# Point changes in a two-helix minibinder against a poly-beta-hydroxybutyrate-responsive repressor

The target was the poly-beta-hydroxybutyrate-responsive repressor from Actinomycetes.

Target sequence: MCGNEVRGMLRPFLLLLIHQRPDHGYELIERLADMGVADVEPGHAYRVLRSMERERLLTSSWVPSDSGPARRRYELTPEGLAELRARMSGLARFGTVLDSFLVLWKEHSELSRR

Starting binder sequence: SLEEIAELLIELGNIIKDTMKALDKLVEELEKMEGDEEAKKLKKIVLKIMDELYELADEVYLAWKKIKKEMQ

Predicted complex (target, then binder):
């Protein structure tokens, strides 16, 4: 997936992953990559997480991790969940439009005789 | 020893955490200075520093994780 197409979607993607389960920054970056959102610059992801926390969409805390160095774990706030729902509704509508145009492209360029 | 390195990484992680907490307090004090343009400039600098430190904290954790794996 091209980095330009996902740059504007990093916020809802991170909100969705945190909603699925609270997590630490590095693990969230790995989970993004597992979903096909690769090439996210880690510093950018951390800035987005901190920005969303300043906007009160997230909360975080320093937690011990199995006696290791302190780590920061993110959780969604009620405001964050509301933002996620609004964003996902918009993405679903855009996805429907996108699918329609991709079908048209495929029919025109590959298999369409009409 | 690997144990000594692991303990130093834990100490480093705690130093980063304590630094972040101090910077949080500094940001809070700067936010009380409404309309002060120099306070706004300093706040932006401090927030950028905090972004870098947060990433460093994860890197310290990952280094510790690798050391612990070597100790198994």
């Amino acid at each position: 997936m091209c980095g330009n197409e996902v740059r504007g979607m990093l916020r809802p993607f991170l909100l969705l992953l945190i909603h699925q389960r609270p997590d630490h920054g590095y693990e969230l970056i790995e989970r993004l990559a597992d979903m096909g959102v690769a090439d996210v610059e880690p510093g950018h992801a951390y800035r987005v997480l901190r920005s969303m926390e300043r906007e009160r969409l997230l909360t975080s805390s320093w937690v011990p991790s199995d006696s290791g160095p302190a780590r920061r774990r993110y959780e969604l706030t009620p405001e964050g969940l509301a933002e996620l729902r609004a964003r996902m509704s918009g993405l679903a509508r855009f996805g429907t439009v996108l699918d329609s145009f991709l079908v048209l492209w495929k029919e025109h360029s590959e298999l369409s005789r009409r | 020893s690997l144990e000594e390195i692991a303990e130093l990484l834990i100490e480093l992680g705690n130093i980063i955490k304590d630094t972040m907490k101090a910077l949080d307090k500094l940001v809070e004090e700067l936010e009380k200075m409404e309309g002060d343009e120099e306070a706004k400039k300093l706040k932006k600098i401090v927030l950028k520093i905090m972004d870098e430190l947060y990433e460093l904290a994860d890197e310290v954790y990952l280094a510790w994780k690798k050391i612990k794996k070597e100790m198994q």

All structures and effects on binding are a model's predictions, plausible estimates that were never measured.

## Leucine in place of Gly13

Gly13, in the binder's first helix, only grazed the target's Pro69. The change was computed to be strongly unfavorable, and the mutant could not be placed reliably on the target. A bulky, branched side chain may have fitted poorly beside the proline's loop.

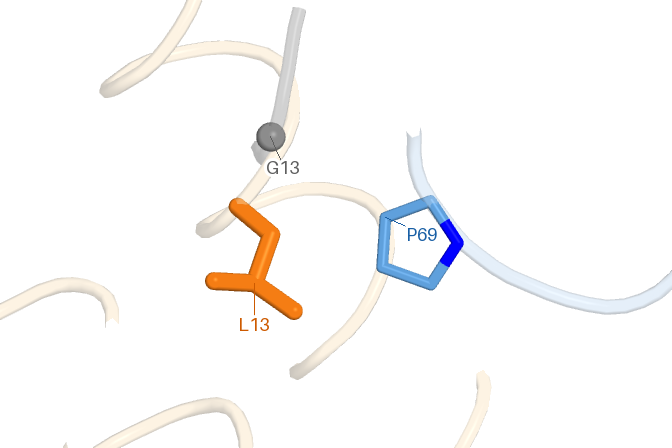
Leucine in place of Gly13 near the target's Pro69, with the old side chain in gray, the new in orange and the target in blue. The close-ups each come from a single predicted structure, whose polar contacts are dashed; only those that persist from model to model count as bonds in the text.

## Glutamate in place of Gly13, glutamine in place of Glu55

Gly13 lay near the target's Pro69, while Glu55, in the second helix, rested on the target's Tyr46 near the like-charged Glu41. Predicted binding was essentially unchanged, and neither change was kept. Glu13 reached the target's Trp62 and Pro69, and Gln55 retained the Tyr46 contact without the repulsion. Position 13 thus seemed able to hold a longer side chain, so size alone did not explain the leucine result.

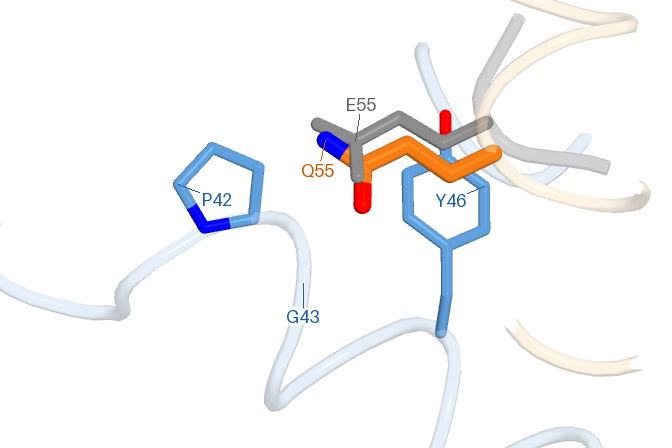
Glutamine in place of Glu55, with the target's Pro42, Gly43 and Tyr46.

## Alanine in place of Leu8, serine in place of Asp36

Neither Leu8, in the first helix, nor Asp36, in the binder's loop, had a lasting contact with the target. The pair was computed to be neutral and was not retained. Both new residues also stayed clear of the interface, which probably explains the tolerance.

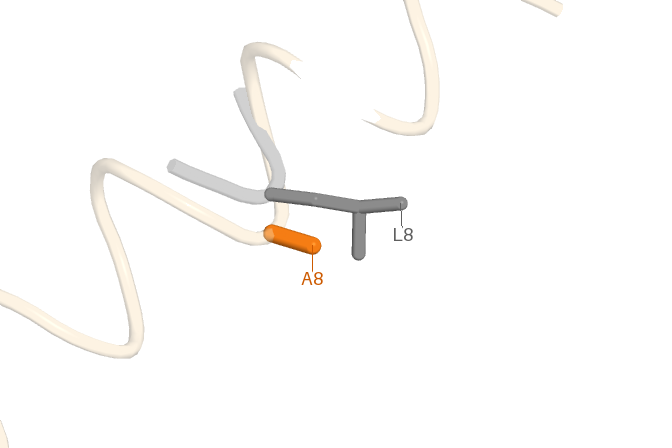
Alanine in place of Leu8, with no target residue near enough to draw.

## Proline in place of Leu47, asparagine in place of Tyr61

In the second helix, Leu47 lay against the target's Arg54, and Tyr61 against its Arg71. Predicted binding fell sharply, leaving no dependable pose. Proline can disrupt a helix and asparagine offers far less packing surface than tyrosine, so either could have been responsible.

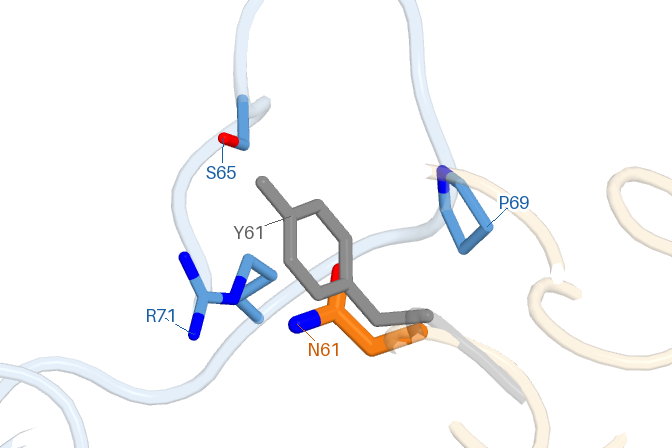
Asparagine in place of Tyr61, overlaid on the earlier pose, with the target's Ser65, Pro69 and Arg71.

## Leucine in place of Ile10, glutamine in place of Glu55, aspartate in place of Tyr61, tyrosine in place of Trp64

Ile10 and Trp64 both contacted the target's loop at Gly68 and Pro69, while Glu55 met its Tyr46 and Tyr61 its Arg71. The combination was computed to be highly unfavorable, and its placement was uncertain. Gln55 had been tolerated earlier, which suggested that the changes around the loop were more to blame.

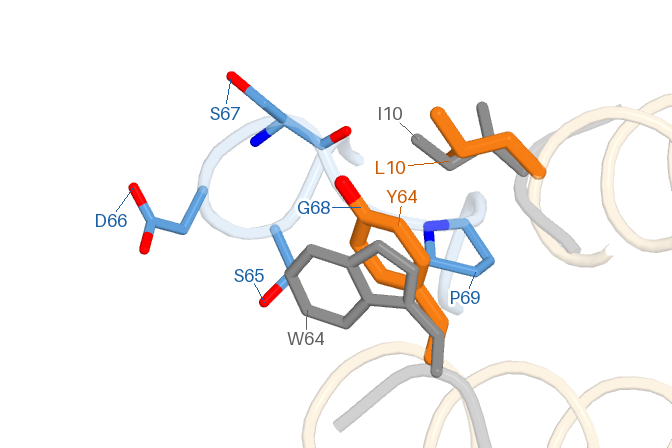
Tyrosine in place of Trp64 and leucine in place of Ile10, overlaid on the earlier pose, with target residues Ser65 to Pro69.

## Methionine in place of Lys21, phenylalanine in place of Tyr54, threonine in place of Val60, lysine in place of Leu62

Lys21 brushed the target's Trp62, and Tyr54 lay against its Arg72 and Tyr74. Val60 met the target's Pro69, and Leu62 its Tyr26. Predicted binding stayed about level, and the starting design remained the running best. Phe54 packed against the target's Tyr46 and Arg72, while the other new residues kept the old partners. The hydroxyl of Tyr54 therefore appeared dispensable in this setting.

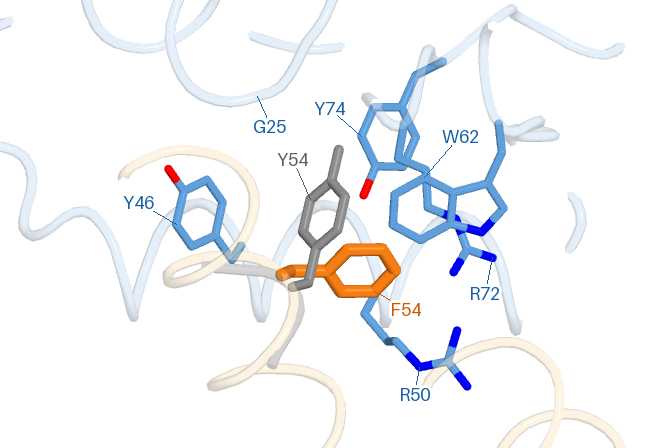
Phenylalanine in place of Tyr54, with target residues including Tyr46, Arg72 and Tyr74.

## Serine in place of Ile15, phenylalanine in place of Tyr61

Ile15 made no persistent target contact, whereas Tyr61 lay along the target's Arg71. The computed effect was negligible, and the mutant was set aside. Phe61 preserved the Arg71 contact, suggesting that the ring mattered more than the hydroxyl.

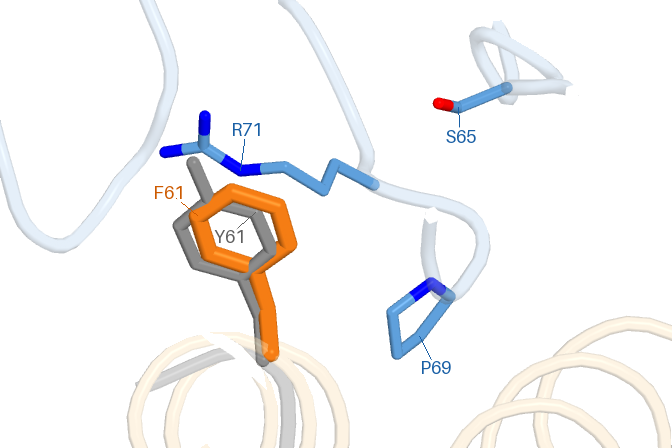
Phenylalanine in place of Tyr61, with the target's Ser65, Pro69 and Arg71.

## Lysine in place of Leu9

Leu9, in the first helix, made only marginal contact with the target's Pro69. Predicted binding was greatly reduced, with no reliable arrangement of the complex. So faint a contact did not explain the loss, but the charge may have disturbed the binder's own hydrophobic packing.

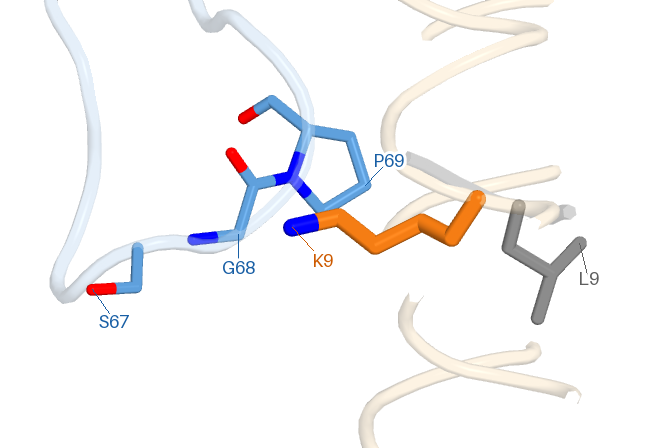
Lysine in place of Leu9, overlaid on the earlier pose, with the target's Ser67, Gly68 and Pro69.

## Tyrosine in place of Leu47, arginine in place of Trp64

Leu47 touched the target's Arg54, and Trp64 covered its Gly68 and Pro69. Together the changes were computed to be very unfavorable, and no convincing pose emerged. Losing the broad indole ring against the loop was a plausible cause, although Tyr47 may have contributed.

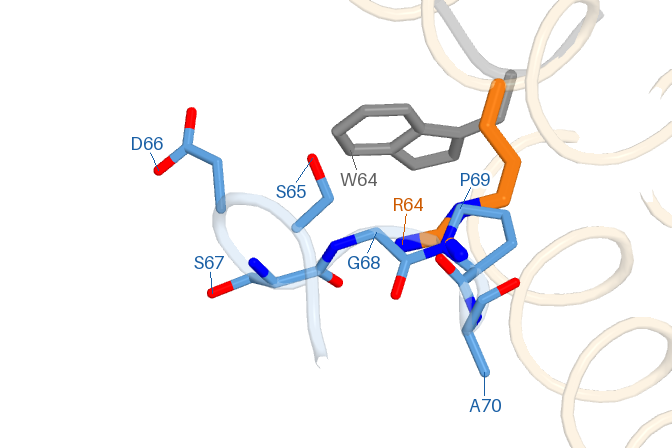
Arginine in place of Trp64, overlaid on the earlier pose, with target residues Ser65 to Ala70.

## Glutamate in place of Asp58

Asp58, in the second helix, hydrogen-bonded to the backbone of the target's Tyr26 and to Tyr46, on which it also rested. Predicted binding was greatly improved, and this mutant became the running best. Glu58 kept the backbone bond and the packing, lost the hydrogen bond to Tyr46, and formed a salt bridge with the target's Arg71. The extra methylene probably brought that arginine within reach, outweighing a new proximity to the target's Glu27. Elsewhere, the binder's Asp51 gained a salt bridge to the target's Arg54.

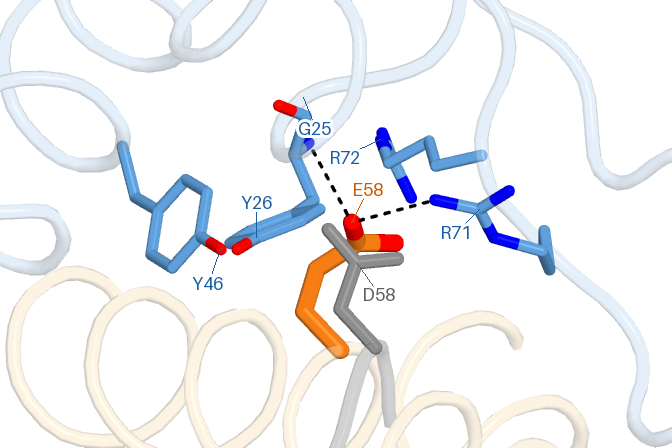
Glutamate in place of Asp58, with target residues including Tyr26, Tyr46 and Arg71.

## Glutamine in place of Glu55

In the running best, Glu55 still sat on the target's Tyr46, close to its Glu41. The change left predicted binding much as it was and was not adopted. Gln55 kept the Tyr46 contact, so relieving the repulsion apparently offered little by itself.

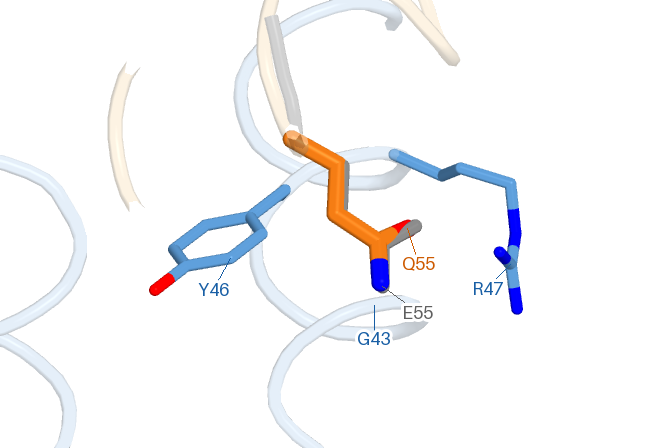
Glutamine in place of Glu55, with the target's Gly43, Tyr46 and Arg47.

## Glutamate in place of Lys17, glutamate in place of Asp51, arginine in place of Glu55, valine in place of Tyr61

Lys17 contacted the target's Trp62 and Ala70, and Asp51 formed salt bridges with its Arg47, Arg50 and Arg54. Glu55 and Tyr61 met the target's Tyr46 and Arg71, respectively. Predicted binding dropped steeply, and the pose became unreliable. Arg55 may have been repelled by the nearby arginines, and Val61 lacked a ring, but the individual effects could not be separated.

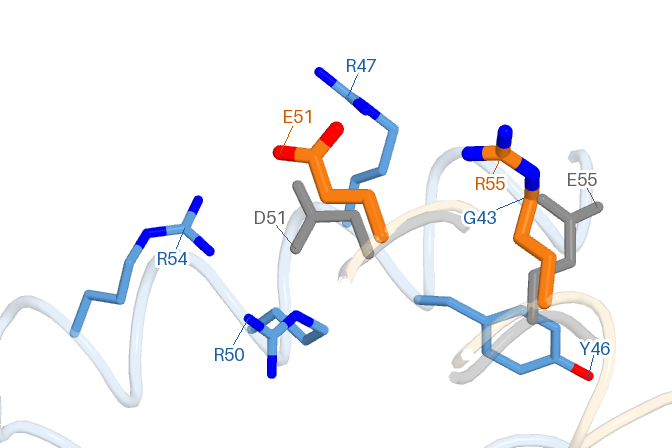
Arginine in place of Glu55 and glutamate in place of Asp51, overlaid on the earlier pose, with target residues including Arg47, Arg50 and Arg54.

## Isoleucine in place of Leu9, glutamine in place of Met20

Leu9 skimmed the target's Pro69, and Met20 lay against its Trp62. This mutant was computed to be markedly unfavorable. Both contacts persisted, but the binder's Asp51 lost its salt bridge to the target's Arg54. Polar glutamine may have suited the tryptophan less well, or isoleucine may have shifted the binder's helices.

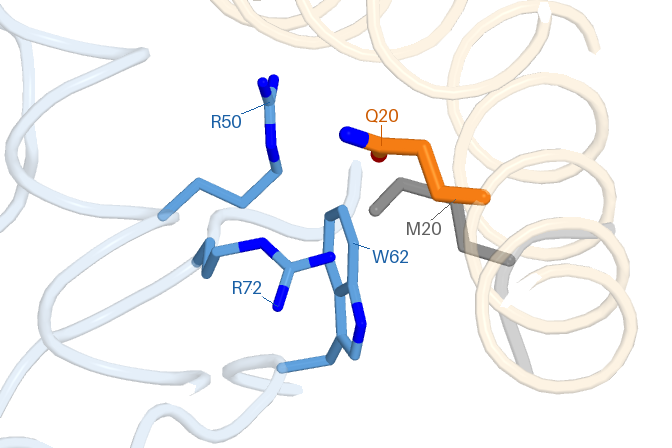
Glutamine in place of Met20, with the target's Arg50, Trp62 and Arg72.

## Alanine in place of Leu8, isoleucine in place of Glu55

Leu8 was away from the interface, and Glu55 rested on the target's Tyr46 near Glu41. Predicted binding was improved, and both changes joined Glu58 in the running best. Ile55 packed against the target's Tyr46 and Arg47, and the binder's Glu52 gained a salt bridge to Arg47. Because Ala8 made no steady contact and Gln55 had been neutral, hydrophobic packing at position 55 was the likelier explanation, though it was not tested alone.

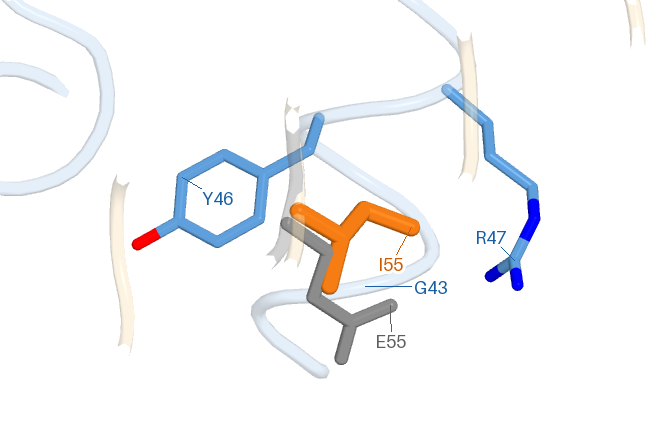
Isoleucine in place of Glu55, with the target's Gly43, Tyr46 and Arg47.

## Serine in place of Glu52

Glu52, in the second helix, was paired with the target's Arg47. The change was computed to be strongly unfavorable. Ser52 made no stable contact, and the binder also lost the packing of Ile55 on Arg47 and the salt bridge from Asp51 to the target's Arg54. The glutamate may have held Arg47 in position and steadied the neighboring contacts.

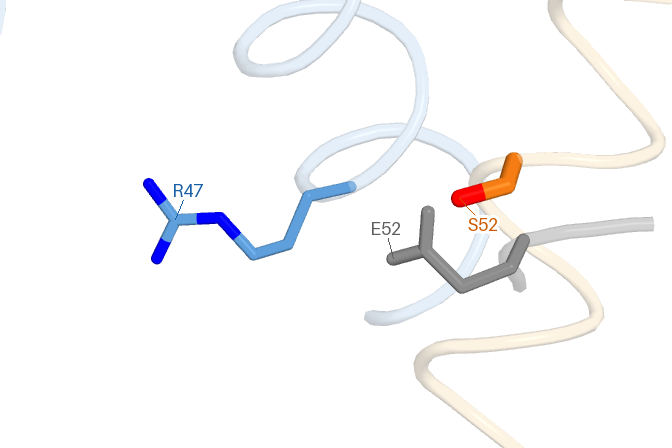
Serine in place of Glu52, with the target's Arg47.

## Phenylalanine in place of Leu47

Leu47 lay against the target's Arg54. Predicted binding was little changed, so the running best stood. Phe47 made the same contact, suggesting that either nonpolar side chain could cover this arginine.

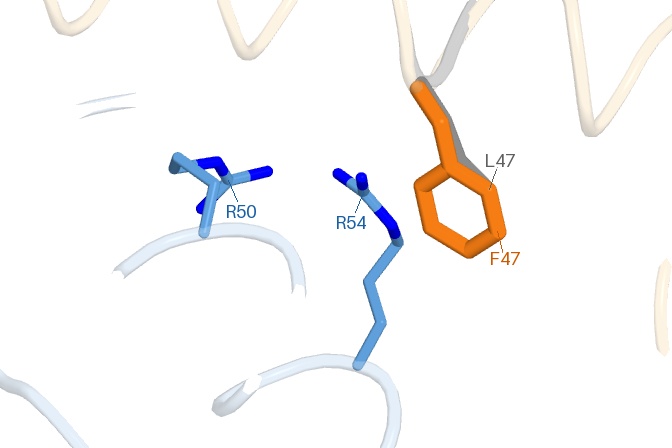
Phenylalanine in place of Leu47, with the target's Arg50 and Arg54.

## Alanine in place of Gly13, methionine in place of Lys17, phenylalanine in place of Leu47, serine in place of Ala57

Gly13 grazed the target's Pro69, Lys17 contacted its Trp62 and Ala70, Leu47 its Arg54, and Ala57 its Trp62. The set was computed to be favorable, and all of it entered the running best. Ala13 now packed on Pro69, Met17 and Ser57 met Trp62, and Phe47 stayed on Arg54. Phe47 alone had been neutral, so the gain may have come from nonpolar packing at positions 13 and 17, or from alanine stabilizing the helix, but neither was isolated.

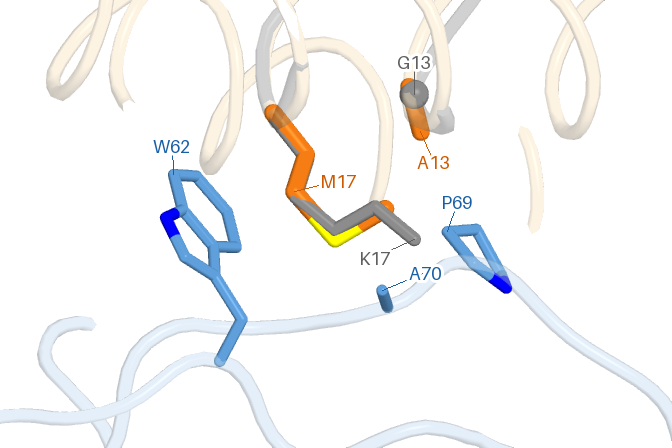
Methionine in place of Lys17 and alanine in place of Gly13, with the target's Trp62, Pro69 and Ala70.

## Glutamine in place of Tyr61, phenylalanine in place of Trp64

Tyr61 lay against the target's Pro69 and Arg71, and Trp64 spanned its Ser67 to Pro69. Predicted binding was reduced, and the changes were dropped. Both new residues kept these partners, and Gln61 added a hydrogen bond to the backbone of the target's Ala70. The contacts did not account for the decline, although smaller side chains may have covered the loop less fully.

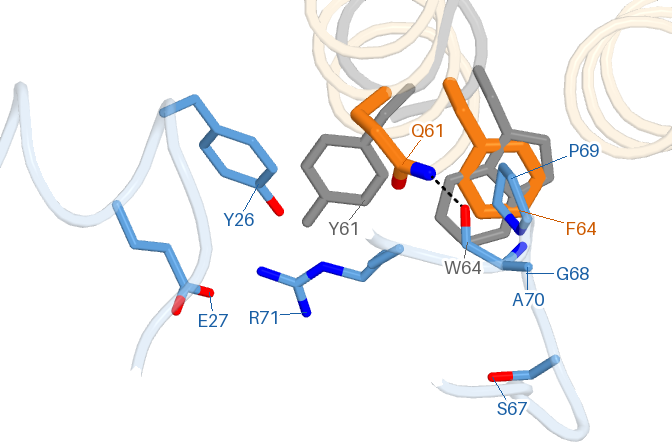
Glutamine in place of Tyr61 and phenylalanine in place of Trp64, with target residues including Ser67 to Arg71.

## Glutamate in place of Phe47, glutamate in place of Asp51, tyrosine in place of Ile55, asparagine in place of Glu58

Phe47 met the target's Arg54, Asp51 bridged its Arg50 and Arg54, and Ile55 lay on its Tyr46 and Arg47. Glu58 engaged the target's Tyr26, Tyr46 and Arg71. Predicted binding was far weaker, and the mutant was discarded. Glu47 paired with Arg50, Glu51 with Arg47, and Tyr55 moved to the target's Pro42, while Asn58 only packed on Tyr26. The binder appeared to have shifted, and the new salt bridges presumably could not replace those lost at positions 52 and 58.

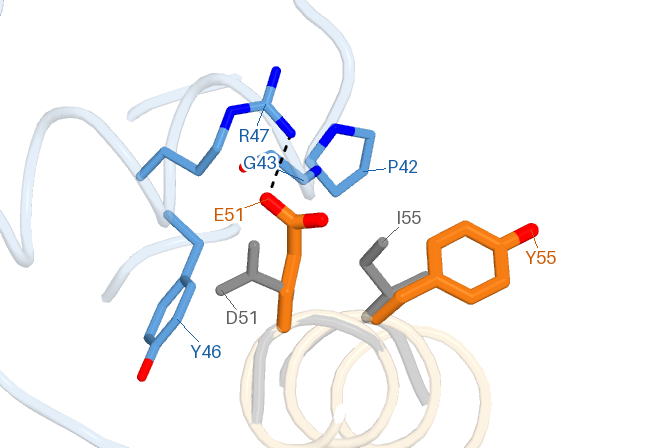
Glutamate in place of Asp51 and tyrosine in place of Ile55, with the old binder overlaid on the new pose beside the target's Pro42, Gly43, Tyr46 and Arg47.

## The best design and what the predictions favor

The best design carried Ala8, Ala13, Met17, Phe47, Ile55, Ser57 and Glu58. Its predicted binding was greatly improved over the start, and its interface was modelled with confidence.

Final binder sequence: SLEEIAEALIELANIIMDTMKALDKLVEELEKMEGDEEAKKLKKIVFKIMDELYILSEEVYLAWKKIKKEMQ

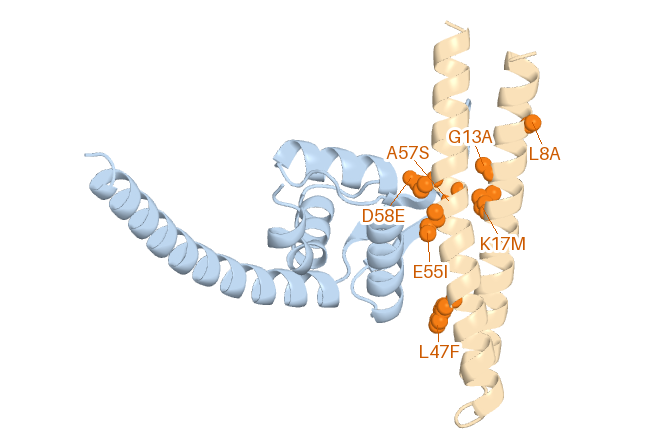
The final complex, with the target in pale blue, the binder in pale orange and the changed side chains as orange spheres.

The predictions favored acidic binder residues placed to reach the target's arginines: Glu58 for Arg71 and the Tyr26 backbone, Glu52 for Arg47, and Asp51 for Arg50 and Arg54. Single changes supported the first two most directly. Alongside these, they favored isoleucine at binder position 55, leucine or phenylalanine at 47, and an aromatic ring at 54.

Against the target's Ser67 to Arg71 stretch, the preferred binder residues were Ile10, Ala13, a ring at 61 and Trp64. Against the target's Trp62, they were Met17 and Met20, with a small residue at 57. These preferences rested largely on combined changes.

The predictions argued most clearly against lysine at binder position 9, leucine at 13 and serine at 52. With less certainty, they also disfavored proline in the second helix, glutamine at 20, and any loss of the ring at 61 or the tryptophan at 64.